The starting design is a nanobody that sits against the YjbR protein of Pseudonocardiaceae using all three of its complementarity-determining regions (CDRs).

Target sequence: MSPPTPHSGSSGQGLEELLEELRRRKWVLHLFGGREAPEIYAAVHRWPTCADVIILRDEHRASAYRVPTFPGTDVFHPRVVTWQYHATPVWTLRAVLTLAEPGTPGAPLQALRPQPDCRIPAELRRDVTIRPTGTPTEGDDGGGPPACA

Starting design: EVQLVESGGGLVQPGGSLTLSCAASGFFQRFAIRAWYRQAPGKKRELVAGINFLGGTKYMDSVKGRFTISRDNAKNSVYLQMNSLRAEDTAVYYCATLNTSSTDVKPDESLYSLWGQGTLVTVSS

Folding the sequences together gives this model.
């Protein structure tokens, strides 16, 4: 299979515009690895029984996934995911931003083993230095049934 | 090692122009607020201009209409175009970075975690 060609249906929608869309949709940004030289940018969008996560590692590597949530769930160390995608930042952002909402037609229903890139090692989490304005400190807000879709 | 490199300072006559540049490395600089500060002799360092990752800008009142901050994410660089320069603009100019999820360009210098070495601008006849 050939490398994916950038989708041209969103003319002029590059990385910055996709990141702005995350903020517009109220995704919560997390920076790992310190204020001066962050090593990982992650963002989380929480639904009642699951969360969507994207992890940006560098200009070539990103991962996104949907993780069922319940009390005690660590969204940055998922045990199971219902969907995952691993590509460049632009492709991965487009994939997660077009993912069907949980409980709607087309929402993924699989139980998948998360790839290693769906986790953030504990040592990198020691320094979470940025919180979105007006958002509570990050935590496991798992509520309702664990079903995610 | 130095992660922010300023250039473009120098001696210029009143009414003249200069462009300052600040190059950075790293993919994540595109998420940061980038700012120019300046410090004149015997004075506190003050915010001159800042730009967020969406392109929103903030300027100190005395430079509005004369200075323009811009960014080029492909070159990981931020620029300060300084026009109609005055003697009071003489200072060392510093580029600074604030890693934040906020779009608010904050003037509190203690929030900025990465600084360049500075470039001198002298406006003199």
């Amino acid at each position: 299979m050939s490398p994916p060609t950038p989708h041209s249906g969103s003319s002029g929608q590059g990385l910055e515009e996709l990141l702005e869309e995350l903020r517009r949709r109220k995704w919560v940004l997390h920076l790992f690895g310190g204020r001066e030289a962050p090593e990982i940018y992650a963002a989380v969008h929480r639904w009642p029984t699951c969360a969507d996560v994207i992890i940006l590692r560098d200009e070539h590597r990103a991962s996104a996934y949907r993780v069922p949530t319940f009390p005690g769930t660590d969204v940055f160390h998922p045990r199971v995911v219902t969907w995952q995608y691993h590509a460049t930042p632009v492709w991965t952002l487009r994939a997660v931003l077009t993912l069907a909402e949980p409980g709607t037609p087309g929402a993924p229903l699989q139980a998948l083993r998360p790839q290693p890139d769906c986790r953030i090692p504990a040592e990198l989490r020691r320094d979470v230095t940025i919180r979105p304005t007006g958002t509570p400190t990050e935590g496991d807000d798992g509520g309702g049934p664990p079903a995610c879709a | 090692e130095v992660q922010l490199v300023e250039s473009g300072g120098g001696l210029v006559q009143p009414g003249g122009s200069l462009t300052l540049s600040c190059a950075a490395s790293g993919f994540f600089q595109r998420f940061a607020i980038r700012a120019w500060y300046r410090q004149a002799p015997g004075k506190k360092r003050e915010l001159v201009a800042g730009i967020n990752f969406l392109g929103g800008t903030k300027y100190m009142d005395s430079v509005k209409g004369r200075f323009t901050i811009s960014r080029d994410n492909a070159k990981n660089s931020v620029y300060l175009q300084m026009n109609s320069l005055r003697a009071e603009d003489t200072a060392v100019y510093y580029c600074a970075t604030l890693n934040t999820s906020s779009t608010d360009v904050k003037p509190d210098e203690s929030l900025y975690s990465l600084w360049g070495q500075g470039t001198l601008v002298t406006v003199s006849s």

Residues are numbered sequentially along each chain, without an antibody scheme. In CDR1, F27, F28 and F31 cover a surface that includes target L15, L19, Y41 and L56, while binder R30 forms a salt bridge with target E16. CDR2 rests on the target helix carrying E20 and R23. CDR3 reaches from that helix to the target loops around R35 and R131. All structures and binding outcomes here are computational predictions, not measurements.

Each variant is made from the best design so far, the incumbent, and compared with it.

## Variant 1

The substitutions are F28->Y and S113->I. Binder F28 lies against target P38 through Y41, L56 and R57, and binder S113 against target R35 and E36. This variant is predicted to be a much weaker binder than the incumbent. No reliable pose emerges, so neither substitution can be singled out.

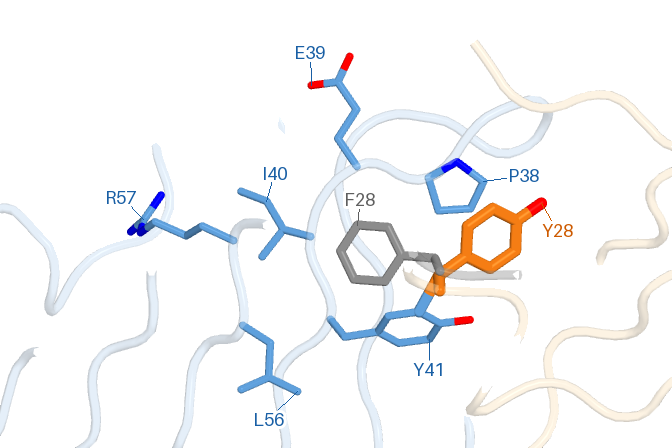
F28->Y beside target P38, Y41 and L56, with the old side chain gray, the new one orange and target residues blue. Throughout, dashed lines are the polar contacts of just the one model drawn; some don't hold up in repeat predictions, and the text doesn't count them.

## Variant 2

R30->Y replaces the arginine that touches target L15 and pairs with E16, and T100->I replaces a threonine that grazes target I130. The predicted outcome is a large loss of affinity. The pose is uncertain. Tyrosine cannot form the salt bridge, which may account for part of the loss.

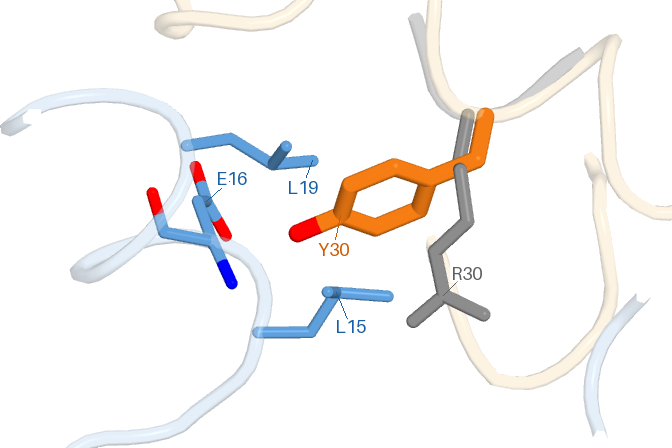
R30->Y beside target L15, E16 and L19.

## Variant 3

F27->M is paired with S101->E. The phenylalanine contacts target L15, D58 and E59, while the serine touches target L29 and hydrogen-bonds with R23 and R131. In predicted binding, the advantage goes to the incumbent by a wide margin. The variant cannot be placed reliably, though a charge near nonpolar target L29 could be costly.

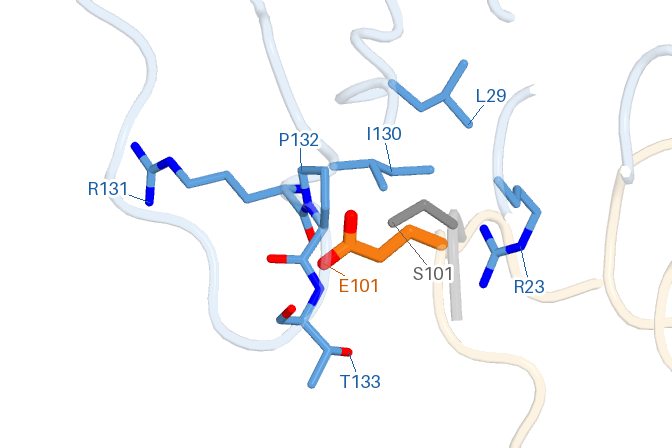
S101->E, laid onto the incumbent's pose, near target R23, L29 and R131.

## Variant 4

F28->K alters the ring lying on target P38 through Y41. N99->Y alters an asparagine that touches target P38 and hydrogen-bonds to the R35 backbone. Set against the incumbent, the variant's modelled binding is far inferior. There is no dependable pose, but burying lysine in place of phenylalanine is a plausible penalty.

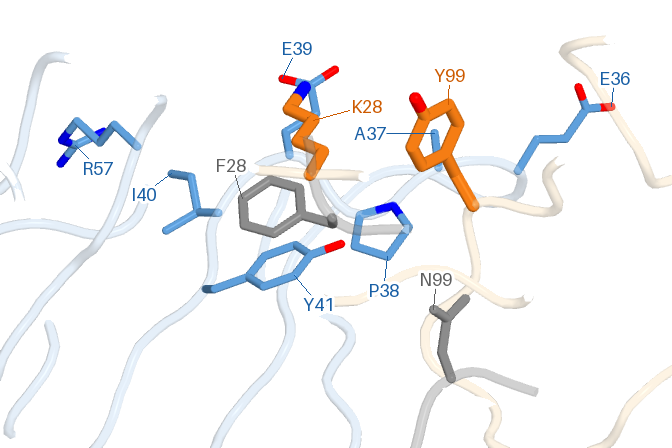
F28->K and N99->Y near target E36, P38 and Y41.

## Variant 5

F31->W enlarges the side chain that meets target L19, Y41 and L56. The variant is expected to be a weaker binder than the incumbent. Its contacts are unresolved, but the result suggests limited room for a double ring.

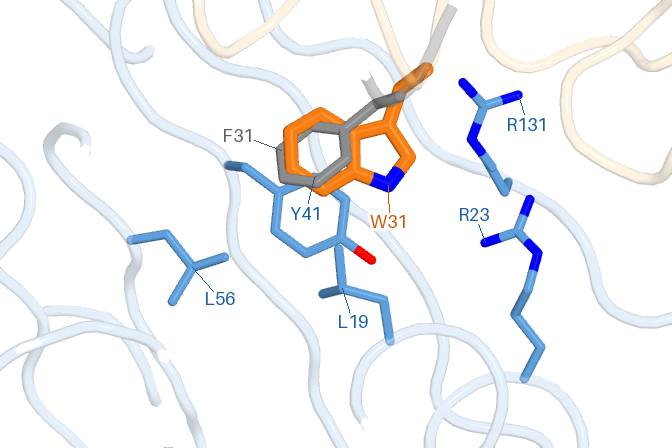
F31->W among target L19, Y41 and L56.

## Variant 6

F28->I and F31->L make aliphatic side chains of two rings that both touch target Y41 and L56. The predicted outcome is essentially no change in affinity, and the incumbent stays.

The pose shifts, and both new residues keep target Y41 but lose L56. Binder R30 leaves target L15, and binder N99 loses its bond to target R35. Smaller hydrophobic residues appear tolerable here, at least as a pair.

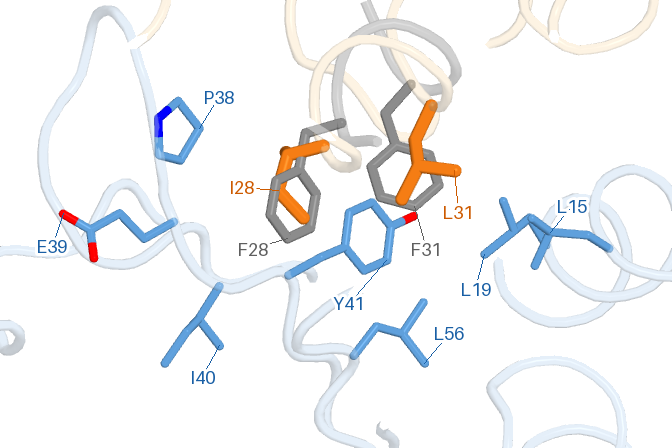
F28->I and F31->L near target L19, P38, Y41 and L56.

## Variant 7

F27->I changes the ring against target L15, D58 and E59, and N99->L changes the amide bonded to the target R35 backbone. The predicted binding comparison strongly favors the incumbent. With no trustworthy pose, the missing ring and the missing hydrogen bond both remain possible causes.

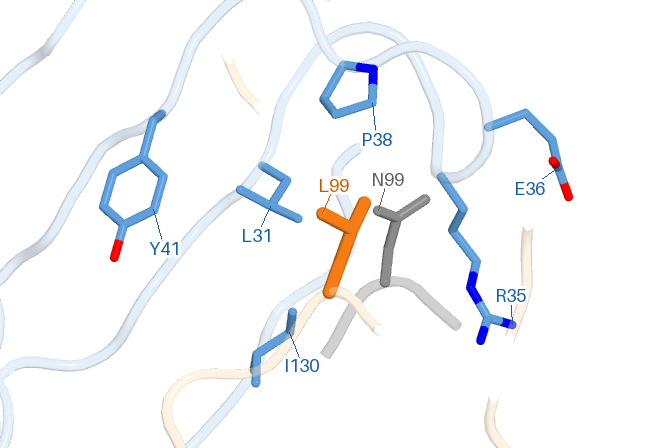
N99->L near target R35, P38 and Y41.

## Variant 8

S101->W puts a large aromatic group where serine contacts target R23, L29 and R131. Compared with the incumbent, its computed binding is far superior, and it becomes the new incumbent.

The tryptophan reaches target L19, L22, R23, L29, A43 and T133, while binder N99 gains hydrogen bonds to target Y41 and R131. The likely reason for the gain is that serine leaves a largely hydrophobic hollow unfilled.

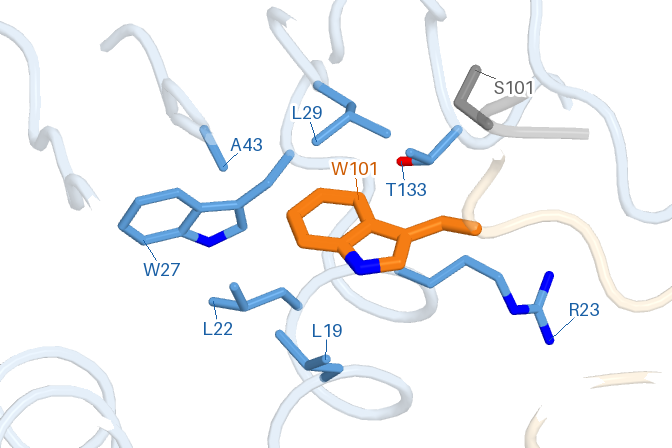
S101->W among target L19, L22, R23, L29, A43 and T133.

## Variant 9

F27->L is combined with L111->S. Binder F27 now touches target P89 as well as L15, D58 and E59, and the backbone of binder L111 bonds to target R35. This variant is predicted to bind much more weakly than the incumbent. Its placement is uncertain. Serine could retain a backbone bond, so suspicion falls tentatively on the lost ring.

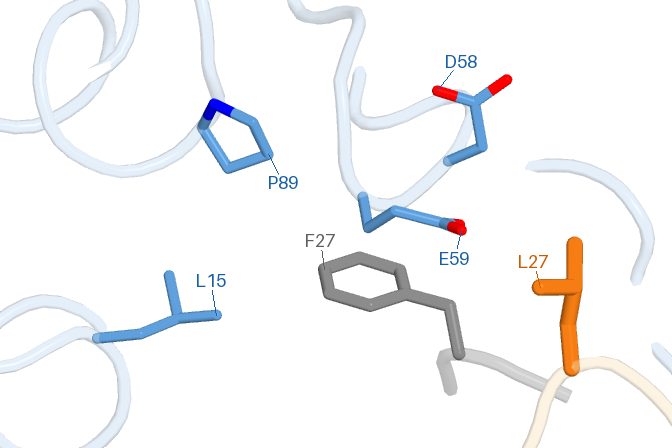
F27->L, laid onto the incumbent's pose, near target L15, D58, E59 and P89.

## Variant 10

F31->L changes the residue against target L15, L19 and Y41, and N99->W changes the one that touches target P38 and bonds with R35, Y41 and R131. The predicted outcome is a gain of affinity, and both substitutions are carried forward.

Leucine keeps the ring's partners. Tryptophan gives up the bond to target Y41 but lies against E36 and P38, bonds to the R35 and E36 backbones, and retains the main-chain bond to R131. A fuller fit to the loop may explain the gain, although neither substitution is tested alone.

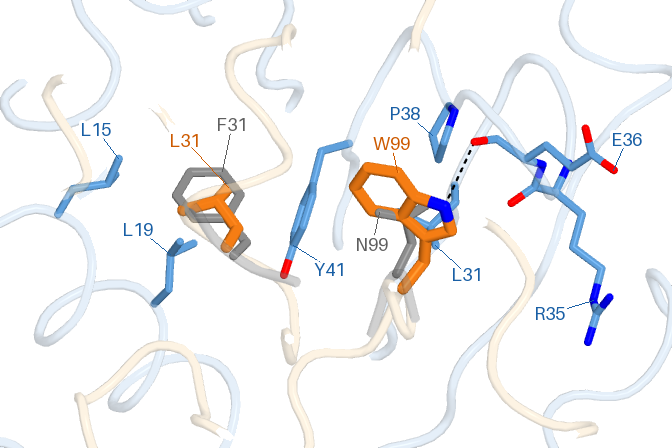
N99->W and F31->L near target L19, R35, E36, P38 and Y41.

## Variant 11

W101->I accompanies S102->E. The tryptophan now contacts target L22, R23, W27, L29, A43 and T133, whereas the serine only brushes target R23. In modelled binding, the advantage goes to the variant, which becomes the incumbent.

Isoleucine meets target L22, R23, Y41 and T133, and glutamate also rests on T133. Binder L31 loses target L15. A compact hydrophobe apparently serves the hollow well, but the gain cannot be divided between the substitutions.

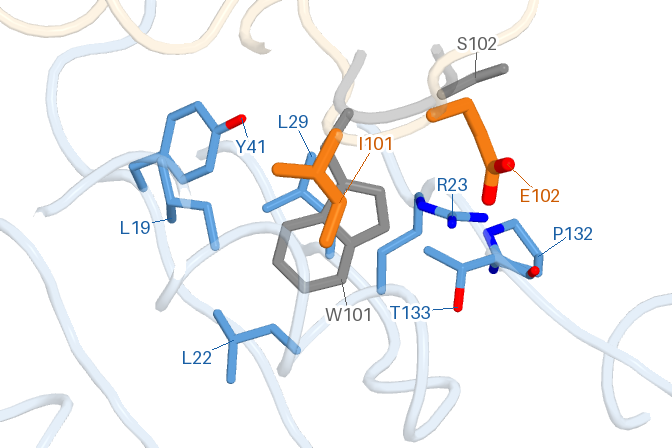
W101->I and S102->E near target L22, R23, Y41 and T133.

## Variant 12

E102->D shortens the acidic side chain resting on target T133. Its predicted binding is practically indistinguishable from that of the incumbent, which is retained. Aspartate only skims target R23 and G134, suggesting that the glutamate's contact contributes little.

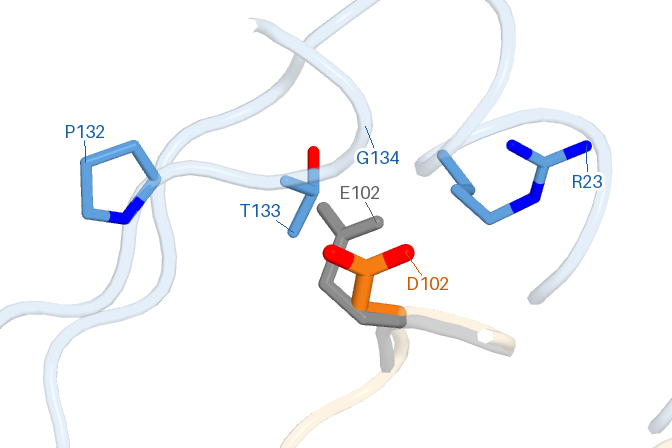
E102->D near target R23, T133 and G134.

## Variant 13

F27->Y and F28->Y each add a hydroxyl. The first ring touches target L15, D58, E59 and P89, and the second covers target P38 through Y41 and L56. The variant is computed to be a much weaker binder than the incumbent.

Binder Y27 loses target D58 and P89. Binder Y28 bonds to the target D58 backbone but leaves P38, E39 and I40. Accommodating the hydroxyls probably costs more in packing than the bond returns.

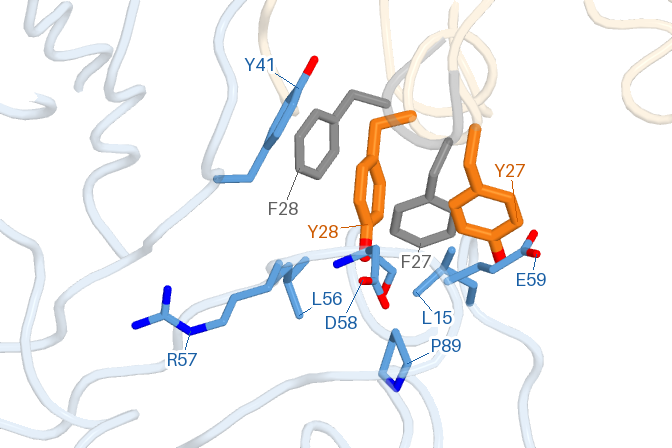
F28->Y and F27->Y near target L15, Y41, L56, D58 and E59.

## Variant 14

F28->N replaces the ring spanning target P38 through Y41 and L56, and R30->E replaces the salt-bridge partner of target E16. The prediction is a large loss of affinity. No credible pose results, but reduced hydrophobic surface and repulsion from target E16 are both reasonable explanations.

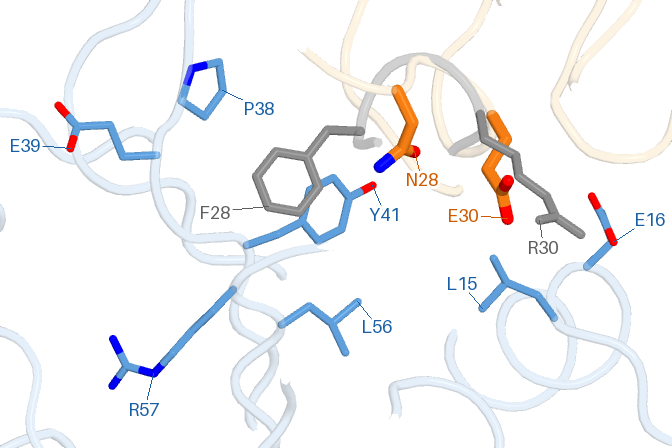
F28->N and R30->E, laid onto the incumbent's pose, near target E16, P38, Y41 and L56.

## Variant 15

I101->R changes the residue among target L22, R23, Y41 and T133, and T103->I changes a neighbor touching target R23. The incumbent holds a large advantage in predicted binding.

The binder shifts. Its arginine meets target I130 and the T129 backbone, and its new isoleucine meets target R23 and L29. Binder Y112 gains contacts, but W99 loses its bonds to target R35 and E36. The hollow may reject a charge, displacing CDR3.

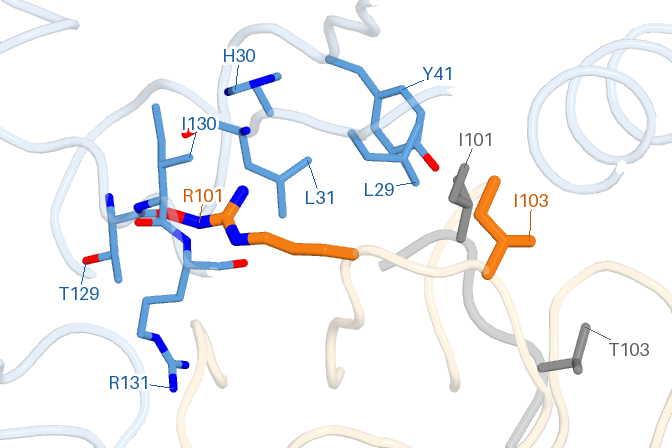
I101->R and T103->I near target L29, T129 and I130, with the incumbent laid onto the new pose.

## Variant 16

L31->F restores the binder's ring beside target L19 and Y41, and T100->Y replaces a threonine whose backbone bonds to target Y41. Set against the incumbent, the variant's expected binding is far inferior.

Phenylalanine adds target L15 and L56, and tyrosine lies on target R131. However, the bond to target Y41 disappears, binder W99 loses its bond to target R131, and binder I101 and E102 leave target T133. The bulky tyrosine may be unseating CDR3, though its effect is not isolated.

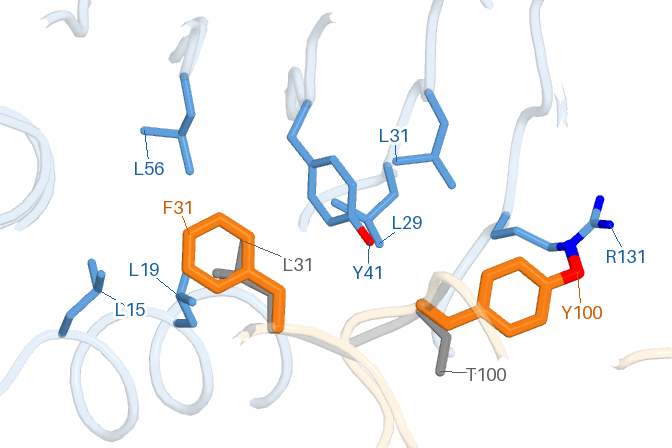
L31->F and T100->Y near target L15, L19, Y41, L56 and R131.

## Variant 17

F28->Y alters the ring on target P38 through Y41 and L56, while I101->F alters the contact with target L22, R23, Y41 and T133. This variant is predicted to be a far weaker binder than the incumbent.

Tyrosine bonds to the target backbone at E39, L56 and R57 but keeps close packing only with Y41. Phenylalanine meets target L22, R23 and L29, and binder W99 loses its bonds to target E36 and R131. Because position 101 accepts tryptophan, and every variant containing F28->Y fares badly, the hydroxyl is the likelier cause.

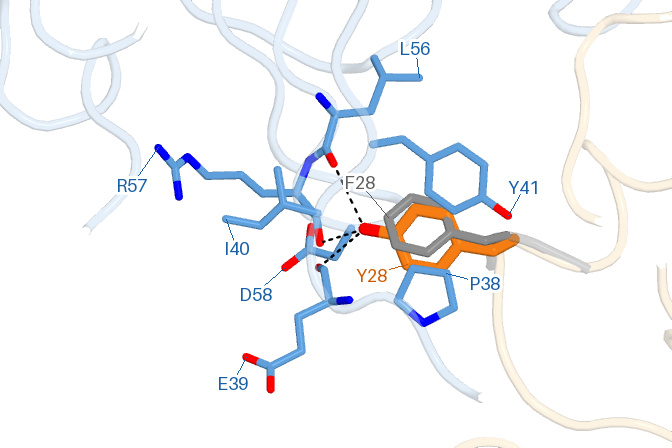
F28->Y among target E39, Y41, L56 and R57.

## What the target wants

The best design overall is variant 11, which carries F31->L, N99->W, S101->I and S102->E relative to the start. It is predicted to bind far better than the starting design, and its interface is modelled with confidence.

Final design: EVQLVESGGGLVQPGGSLTLSCAASGFFQRLAIRAWYRQAPGKKRELVAGINFLGGTKYMDSVKGRFTISRDNAKNSVYLQMNSLRAEDTAVYYCATLWTIETDVKPDESLYSLWGQGTLVTVSS

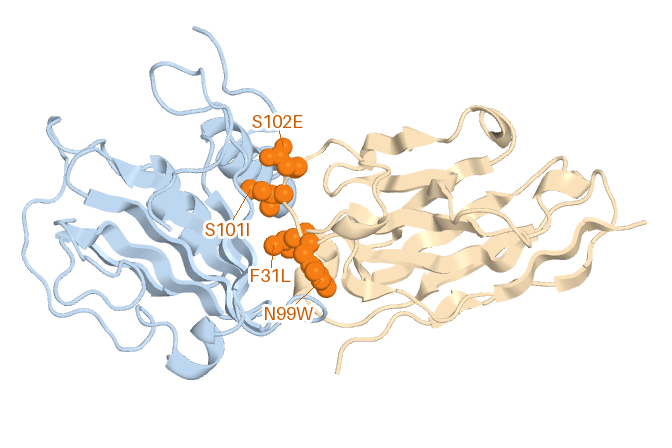
The final complex, with the target pale blue, the binder pale orange and side chains that differ from the start as orange spheres.

In CDR1, the predictions favor keeping phenylalanine at 27, against target L15 and P89, and a nonpolar residue at 28, against target P38 through Y41. Phenylalanine serves at 28, with isoleucine tolerated in one pairing. Position 31 suits leucine or phenylalanine beside target L19 and Y41, and arginine at 30 complements target E16.

In CDR3, the clearest predicted gain comes from a hydrophobic side chain at 101, filling the space by target L22 and R23. The favored design also has tryptophan at 99, which offers the target R35 loop both packing and hydrogen bonds, and a small threonine at 100. Either acid serves at 102.

The predictions argue against tryptophan at 31 and, less directly because the evidence comes from paired substitutions, against replacing F27 or R30, adding polarity at 28, or placing bulk at 100 or charge at 101. Here, a new hydrogen bond does not appear to compensate for disturbed hydrophobic packing.